The target is the probable glycine cleavage system H protein.

Target sequence: MTEIVKIKDYNVRKDFYYTETDEWIKLEGMNARIGITDYAQKHLKDIIGIDLPEKGKKIKKGEVLATLDSIKATSEVYAPISGEILDVNETLLESPELMNSDPYESGWIALIKIENNDELNSLLTFEQYVKLLESRK

Starting minibinder sequence: SSEEAKEKLKEELIQIYEQYGKYLPRRARKLIEKSGGPTEYARIATANRDERQIARFLRREARIIKRNQ

Folding the sequences together gives this model.
């Protein structure tokens, strides 16, 4: 079930969904777990900080879910779906490098209770994300 | 001015790293050393950020330092 495929230099999970802005989504019942992909973390390089969202708040698809800092730049993580933020990975406050070393597991950012199942139709499947990565340089 | 404000924030970052850098996580301390020290690291950290981003970055660094004291 859980398989990792390597596309060019990037690991991709077969069992996840994705966005064009390089977020991953793991569906966990009525909830969605969110993080950044291996592609995203490699292009950001050393991640040295994150601003996590507030638990209990509602967020809309396309809003800024989290803000990441690498040495040279600030980058936004966008909410792939609308819902309530049930949990956040507070370990990242002290160990943001987990997003570099283990982006698909211990590097998760937020858990969202899905508000609108129709929004799931706009997520990229594994195959669609692989095609996107192959089209990039 | 905006440029004057950014420079002031850069100076605050330098001071924080010089005085309290030892309380940063080991990986951050290594990155500062690799960059050539607090002044060069602060220059790199502020070059591609606007005033609001620098202020936010500085607050996070201060929070991490305080937590690790």

Every structure and binding outcome described here is a computational prediction, not a measurement.

The first design mutates binder arginine 49 to glutamate, and the predicted verdict is detrimental. From its loop, Arg49 forms a salt bridge with target Asp69 and hydrogen bonds to target Thr74 and the backbone of Ser70, Ile71 and Ala73. The variant cannot be placed reliably on the target, so its contacts are unknown. Glutamate probably repels Asp69, and it cannot replace arginine as a hydrogen bond donor. The starting sequence remains the parent, the best design so far and the base for the next mutation.

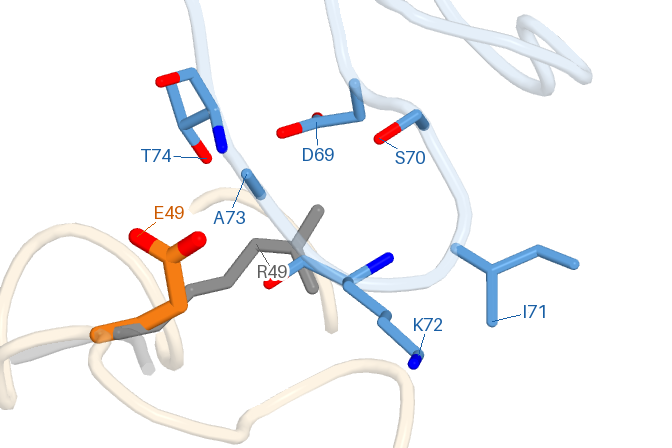
Arginine 49 to glutamate, laid onto the parent's pose, with the old side chain gray, the new one orange and target residues Asp69 through Thr74 blue. These views use one predicted model apiece and draw its polar contacts as dashes; some don't hold up in repeat predictions, and the text doesn't count them.

In this model, changing arginine 60 to phenylalanine appears to leave the binder worse at binding the target. Arg60, in helix 4, lies against target Gly49 and Ile50 and forms salt bridges with target Asp51 and Asp69. The variant yields no trustworthy arrangement of the complex, but an uncharged ring presumably serves these acids poorly. Arg60 stays.

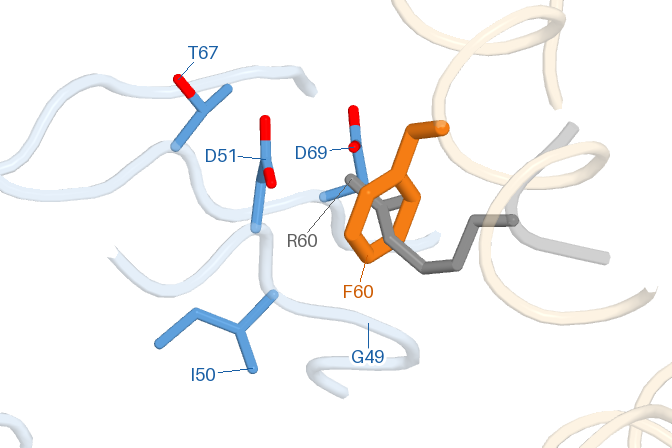
Arginine 60 to phenylalanine, with target Gly49, Ile50, Asp51, Thr67 and Asp69.

Mutating arginine 27 to tyrosine in the parent seems strongly favorable to predicted binding. In helix 2, Arg27 pairs with target Asp46 and Glu97 and hydrogen bonds to the backbone of target Ile47. Tyrosine gives up the salt bridges, keeps the backbone bond and rests against target Pro96 and Glu97. Elsewhere, binder Pro25 meets target Glu94 and binder Asn48 bonds to the backbone of target Lys72, while binder Leu31 and Arg49 lose contacts with target Ile71. A neutral side chain may suit this site better than arginine, despite the nearby acids. This design becomes the parent.

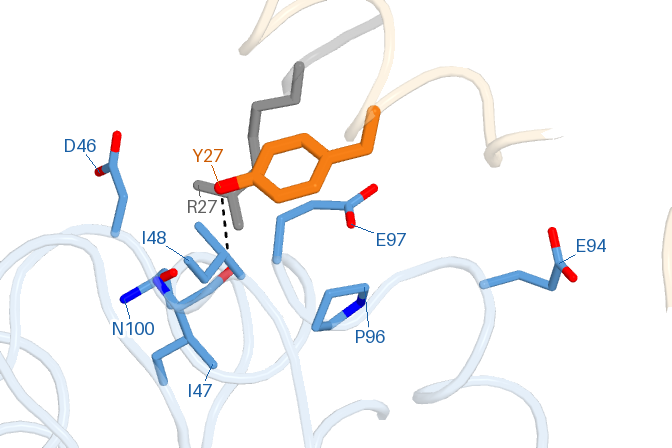
Arginine 27 to tyrosine, with target Asp46, Ile47, Pro96 and Glu97.

For isoleucine 64 to asparagine, the computed verdict is strongly detrimental. Binder Ile64, in helix 4, only grazes target Leu93 and Glu94, and asparagine just brushes Leu93. Binder Tyr27 also loses its backbone bond to target Ile47, and binder Ile44 leaves target Ile71. The faint direct contacts do not explain so large an effect, though asparagine's weaker preference for helices could contribute. The mutation is dropped.

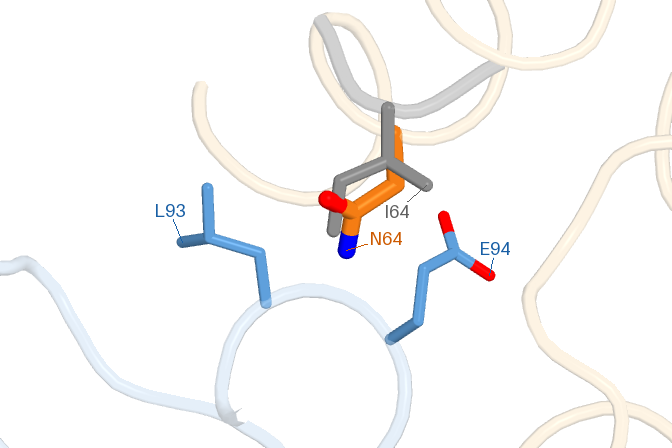
Isoleucine 64 to asparagine, beside target Leu93 and Glu94.

As modelled, serine 35 to tyrosine appears to make the binder better at binding the target. Ser35, in helix 2, has no consistent partner, whereas tyrosine hydrogen bonds to target Asp46 and leans on target Ile71. Nearby, binder Leu31 comes against Asp46, binder Lys34 forms a salt bridge with it, and binder Tyr41 meets Ile71. The likely advantage is reach, with a ring for the hydrophobic residue and a hydroxyl for the acid. Tyr35 joins Tyr27 in the parent.

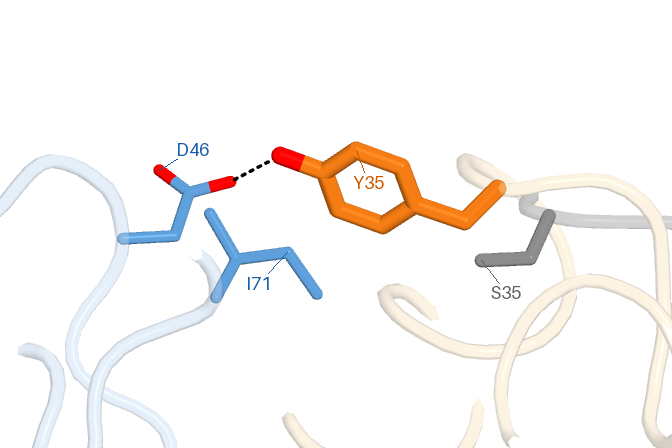
Serine 35 to tyrosine, beside target Asp46 and Ile71.

Placed in this updated parent, arginine 60 to phenylalanine seems highly unfavorable to predicted binding. The ring still covers target Gly49 and Ile50, but the packing and salt bridges with target Asp51 and Asp69 disappear. This suggests that covering the strand is not enough without a positive charge to pair with its acids. The parent is unchanged.

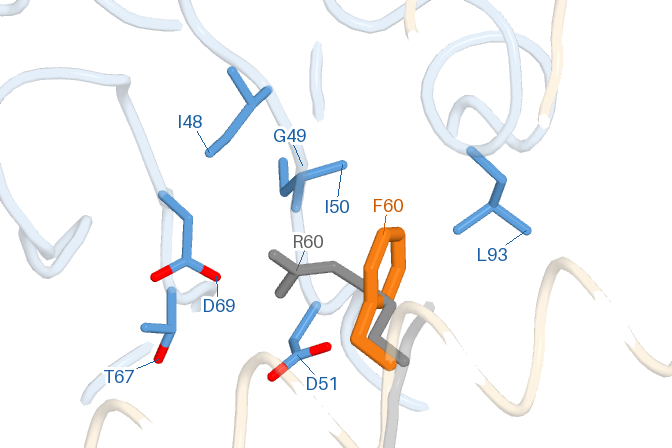
Arginine 60 to phenylalanine, among target Gly49, Ile50, Asp51, Asp69 and Leu93.

The design with arginine 60 to tyrosine receives a strongly detrimental prediction. Tyrosine touches target Gly49 and finds a hydrogen bond to the backbone of target Leu93, but no longer engages target Ile50, Asp51 or Asp69. The new bond apparently cannot make up for the lost charge pairing, and the parent keeps Arg60.

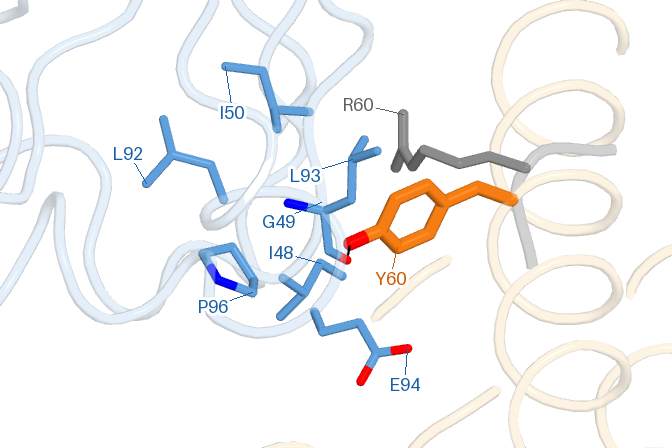
Arginine 60 to tyrosine, with target Ile48, Gly49, Ile50 and Leu93.

In the model, tyrosine 35 to histidine appears to weaken binding. Histidine preserves the contact with target Ile71 but not the hydrogen bond to target Asp46. Binder Leu31 also parts from Asp46, although binder Arg49 gains packing against target Asp69. The smaller ring may be too short to serve Ile71 and Asp46 together. Tyr35 is retained.

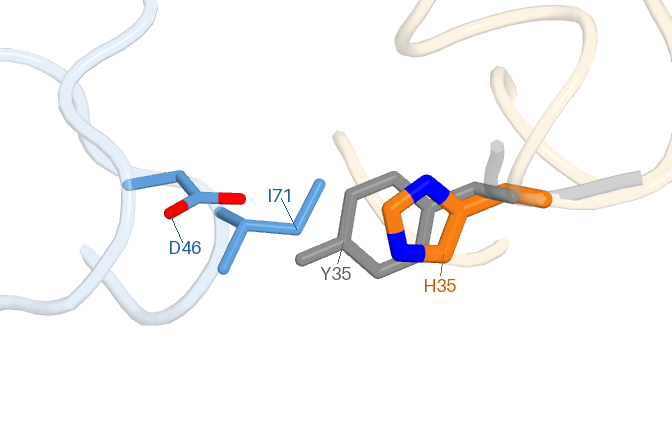
Tyrosine 35 to histidine, with target Asp46 and Ile71.

Returning tyrosine 27 to arginine in the parent seems very unfavorable to computed binding. Arginine makes a salt bridge with target Glu97 but loses the contact with target Pro96 and the backbone bond to target Ile47. Binder Arg60 also loses its packing against target Asp69. As in the earlier comparison at position 27, a salt bridge does not appear to be reason enough to place arginine here. Tyr27 stays.

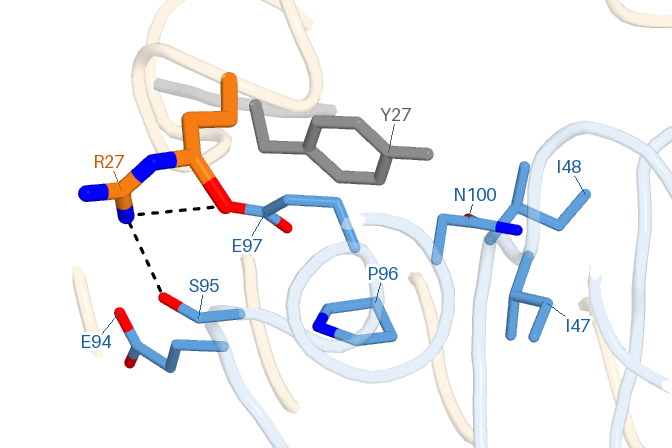
Tyrosine 27 to arginine, with target Ile47, Pro96 and Glu97.

For tyrosine 35 to glutamate, the modelled verdict is strongly detrimental. Glutamate holds neither target Asp46 nor target Ile71 and finds no lasting contact in their place. The salt bridge from binder Lys34 to Asp46 goes too. Beyond removing the ring, the mutation plausibly puts like charges near each other and may draw Lys34 away from the target. It is not carried forward.

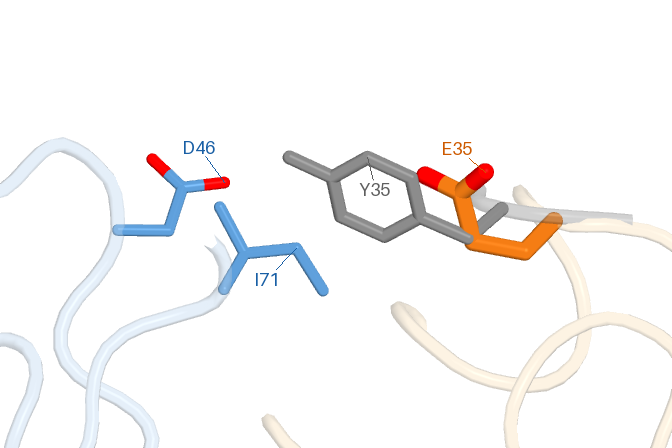
Tyrosine 35 to glutamate, with target Asp46 and Ile71.

Changing tyrosine 35 to asparagine appears, in this model, to leave the binder worse at engaging the target. Asparagine only skims target Ile71 and lacks tyrosine's hydrogen bond to target Asp46. An amide can donate such a bond, so the shortfall is probably one of length and packing surface. The parent keeps its tyrosine.

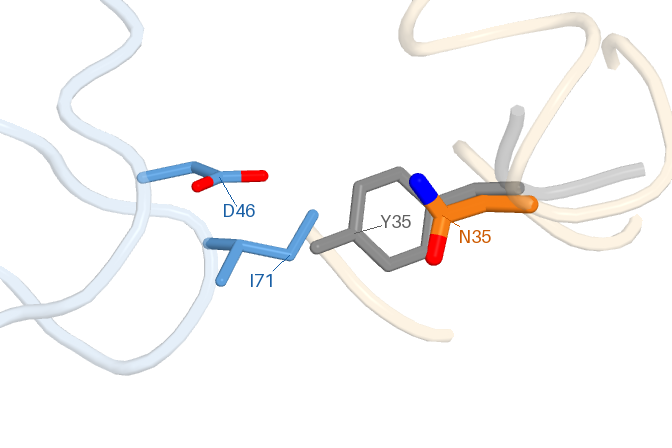
Tyrosine 35 to asparagine, with target Asp46 and Ile71.

It seems that glutamine 53 to phenylalanine, placed in the parent, is strongly unfavorable to predicted binding. Gln53, in helix 4, sits against target Thr74, whereas the ring lies on target Asp69. Binder Arg49 loses its salt bridge to that acid and its bond to the backbone of target Ala73, and binder Arg56 comes off target Thr67. The bulky hydrophobic group likely disturbs the polar network around Asp69. Gln53 is kept.

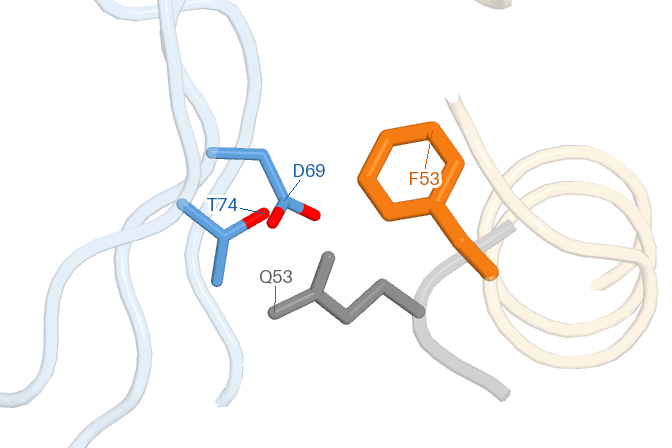
Glutamine 53 to phenylalanine, beside target Asp69 and Thr74.

The design changing tyrosine 27 to asparagine is predicted to be about inconsequential for binding. Asparagine stays against target Glu97 without tyrosine's contacts to target Pro96 and the Ile47 backbone. Binder Tyr35 gains packing with target Asp46, while binder Leu31 loses it with target Ile48. Since a small amide does about as well as the ring, the earlier gain at position 27 may owe more to removing arginine than to adding tyrosine. The parent continues with Tyr27.

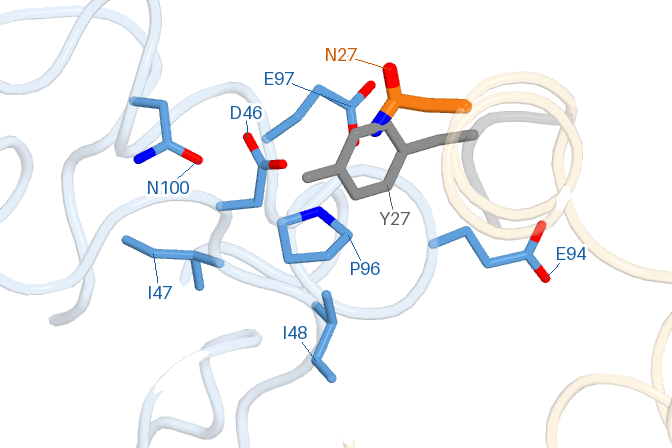
Tyrosine 27 to asparagine, with target Asp46, Ile47, Ile48, Pro96 and Glu97.

In this model, leucine 31 to serine appears to leave the binder far worse at binding. Leu31, in helix 2, fits against target Asp46 and Ile48. Serine still touches Asp46 and adds a hydrogen bond to it, but gives up Ile48, which binder Tyr27 now contacts. Meanwhile, binder Tyr27 and Tyr35 lose their respective hydrogen bonds to target Ile47 and Asp46, and binder Pro25 leaves target Glu94. Leucine's bulk probably helps hold these neighbors in position. The mutation is set aside.

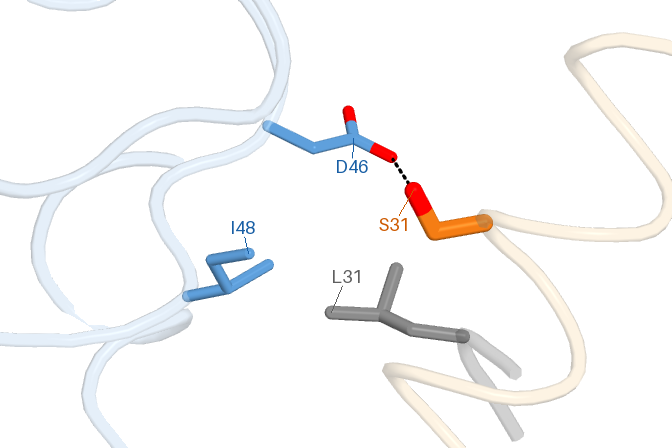
Leucine 31 to serine, beside target Asp46 and Ile48.

Introduced into the parent, alanine 45 to valine seems favorable to modelled binding. Ala45, in helix 3, scarcely reaches target Ile48 and Ile71. Valine makes a definite contact with Ile48, and binder Arg49 gains packing against target Asp69. The branched side chain likely fills a small hydrophobic gap. This design becomes the parent.

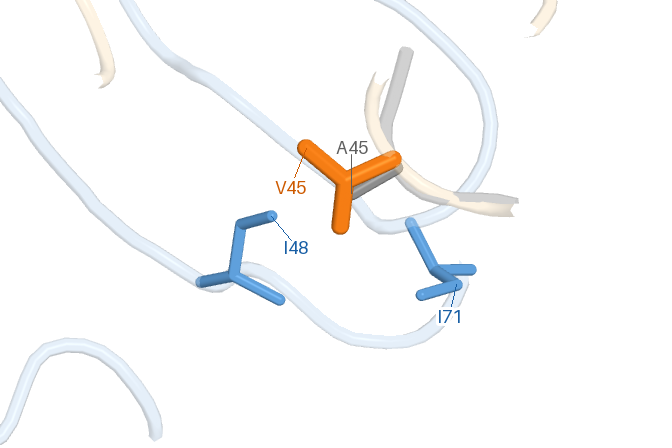
Alanine 45 to valine, beside target Ile48 and Ile71.

For valine 45 to phenylalanine, the predicted verdict is detrimental. The ring keeps the contact with target Ile48 and extends to target Asp69, where binder Arg49 loses its packing. A new salt bridge between binder Arg63 and target Asp51 does not rescue the design. Phenylalanine may overfill the space and intrude on the charged patch next to it. Val45 stays.

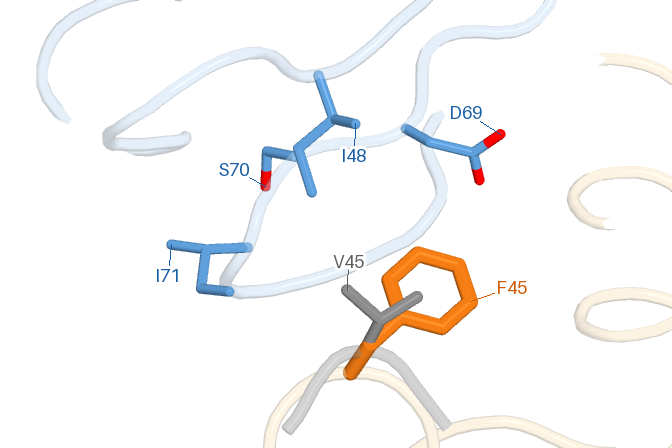
Valine 45 to phenylalanine, with target Ile48, Asp69, Ser70 and Ile71.

In the Val45 parent, arginine 60 to phenylalanine appears to worsen computed binding. The ring lies against target Gly49, Ile50 and Leu93, and binder Ile64 also settles onto Leu93. However, the salt bridges from position 60 to target Asp51 and Asp69 are gone, as is the packing of binder Arg49 against Asp69. Added hydrophobic contact seems a poor exchange for charge pairing here, and the parent stands.

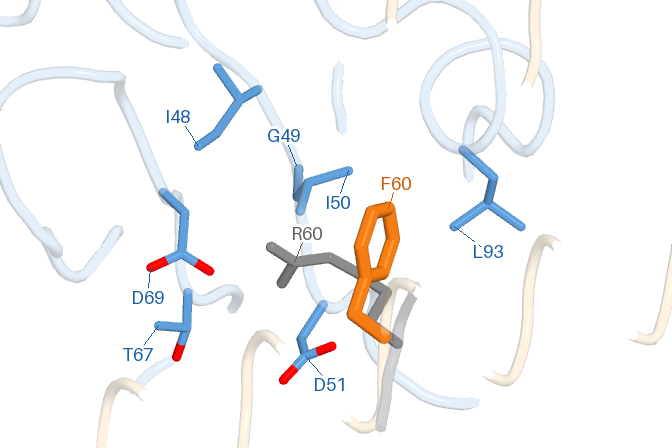
Arginine 60 to phenylalanine, with target Gly49, Ile50, Asp51, Asp69 and Leu93.

The best design overall carries arginine 27 to tyrosine, serine 35 to tyrosine and alanine 45 to valine. It is predicted to bind far better than the starting sequence, and its interface is modelled with confidence.

Final sequence: SSEEAKEKLKEELIQIYEQYGKYLPRYARKLIEKYGGPTEYARIVTANRDERQIARFLRREARIIKRNQ

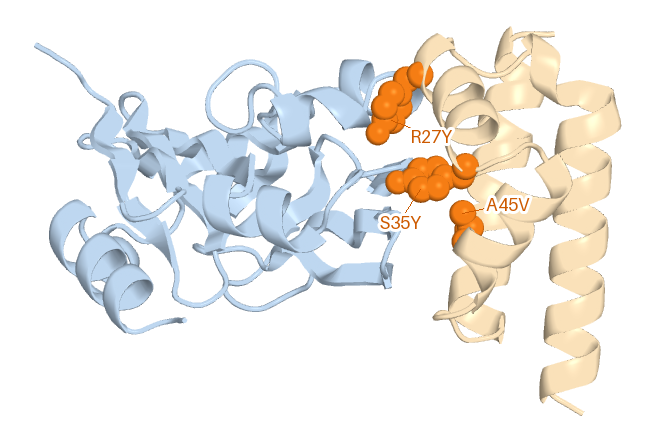
The whole final complex, with the target pale blue, the binder pale orange and the side chains that differ from the start shown as orange spheres.

The predictions favor a binder that meets target Asp51 and Asp69 with arginines. Binder Arg49 pairs with Asp69 and hydrogen bonds to the adjoining target backbone, while binder Arg60 bridges Asp51 and Asp69. Binder Arg56 also pairs with Asp51, though it is not varied on its own. Around this patch, the models argue against glutamate at binder position 49, phenylalanine or tyrosine at 60, and phenylalanine in place of Gln53.

Over target Ile48 and Ile71, the predictions favor hydrophobic side chains of fitting size. Binder position 31 prefers leucine to serine, and position 45 prefers valine to both the smaller alanine and the larger phenylalanine. Position 35 does best with tyrosine, which spans target Ile71 and Asp46. Shorter polar residues do less well there, and glutamate is especially costly. Binder Lys34, Tyr41, Ile44 and Phe57 add contacts across this region, but their individual worth is untested.

Beside target Pro96 and Glu97, the predictions favor a neutral residue at binder position 27, either tyrosine or asparagine, and strongly disfavor arginine. They also favor isoleucine over asparagine at binder position 64, despite its marginal contact. For predicted binding to this target, avoid gaining a new contact at the expense of the arginine network on Asp51 and Asp69 or the close packing around Ile48 and Ile71.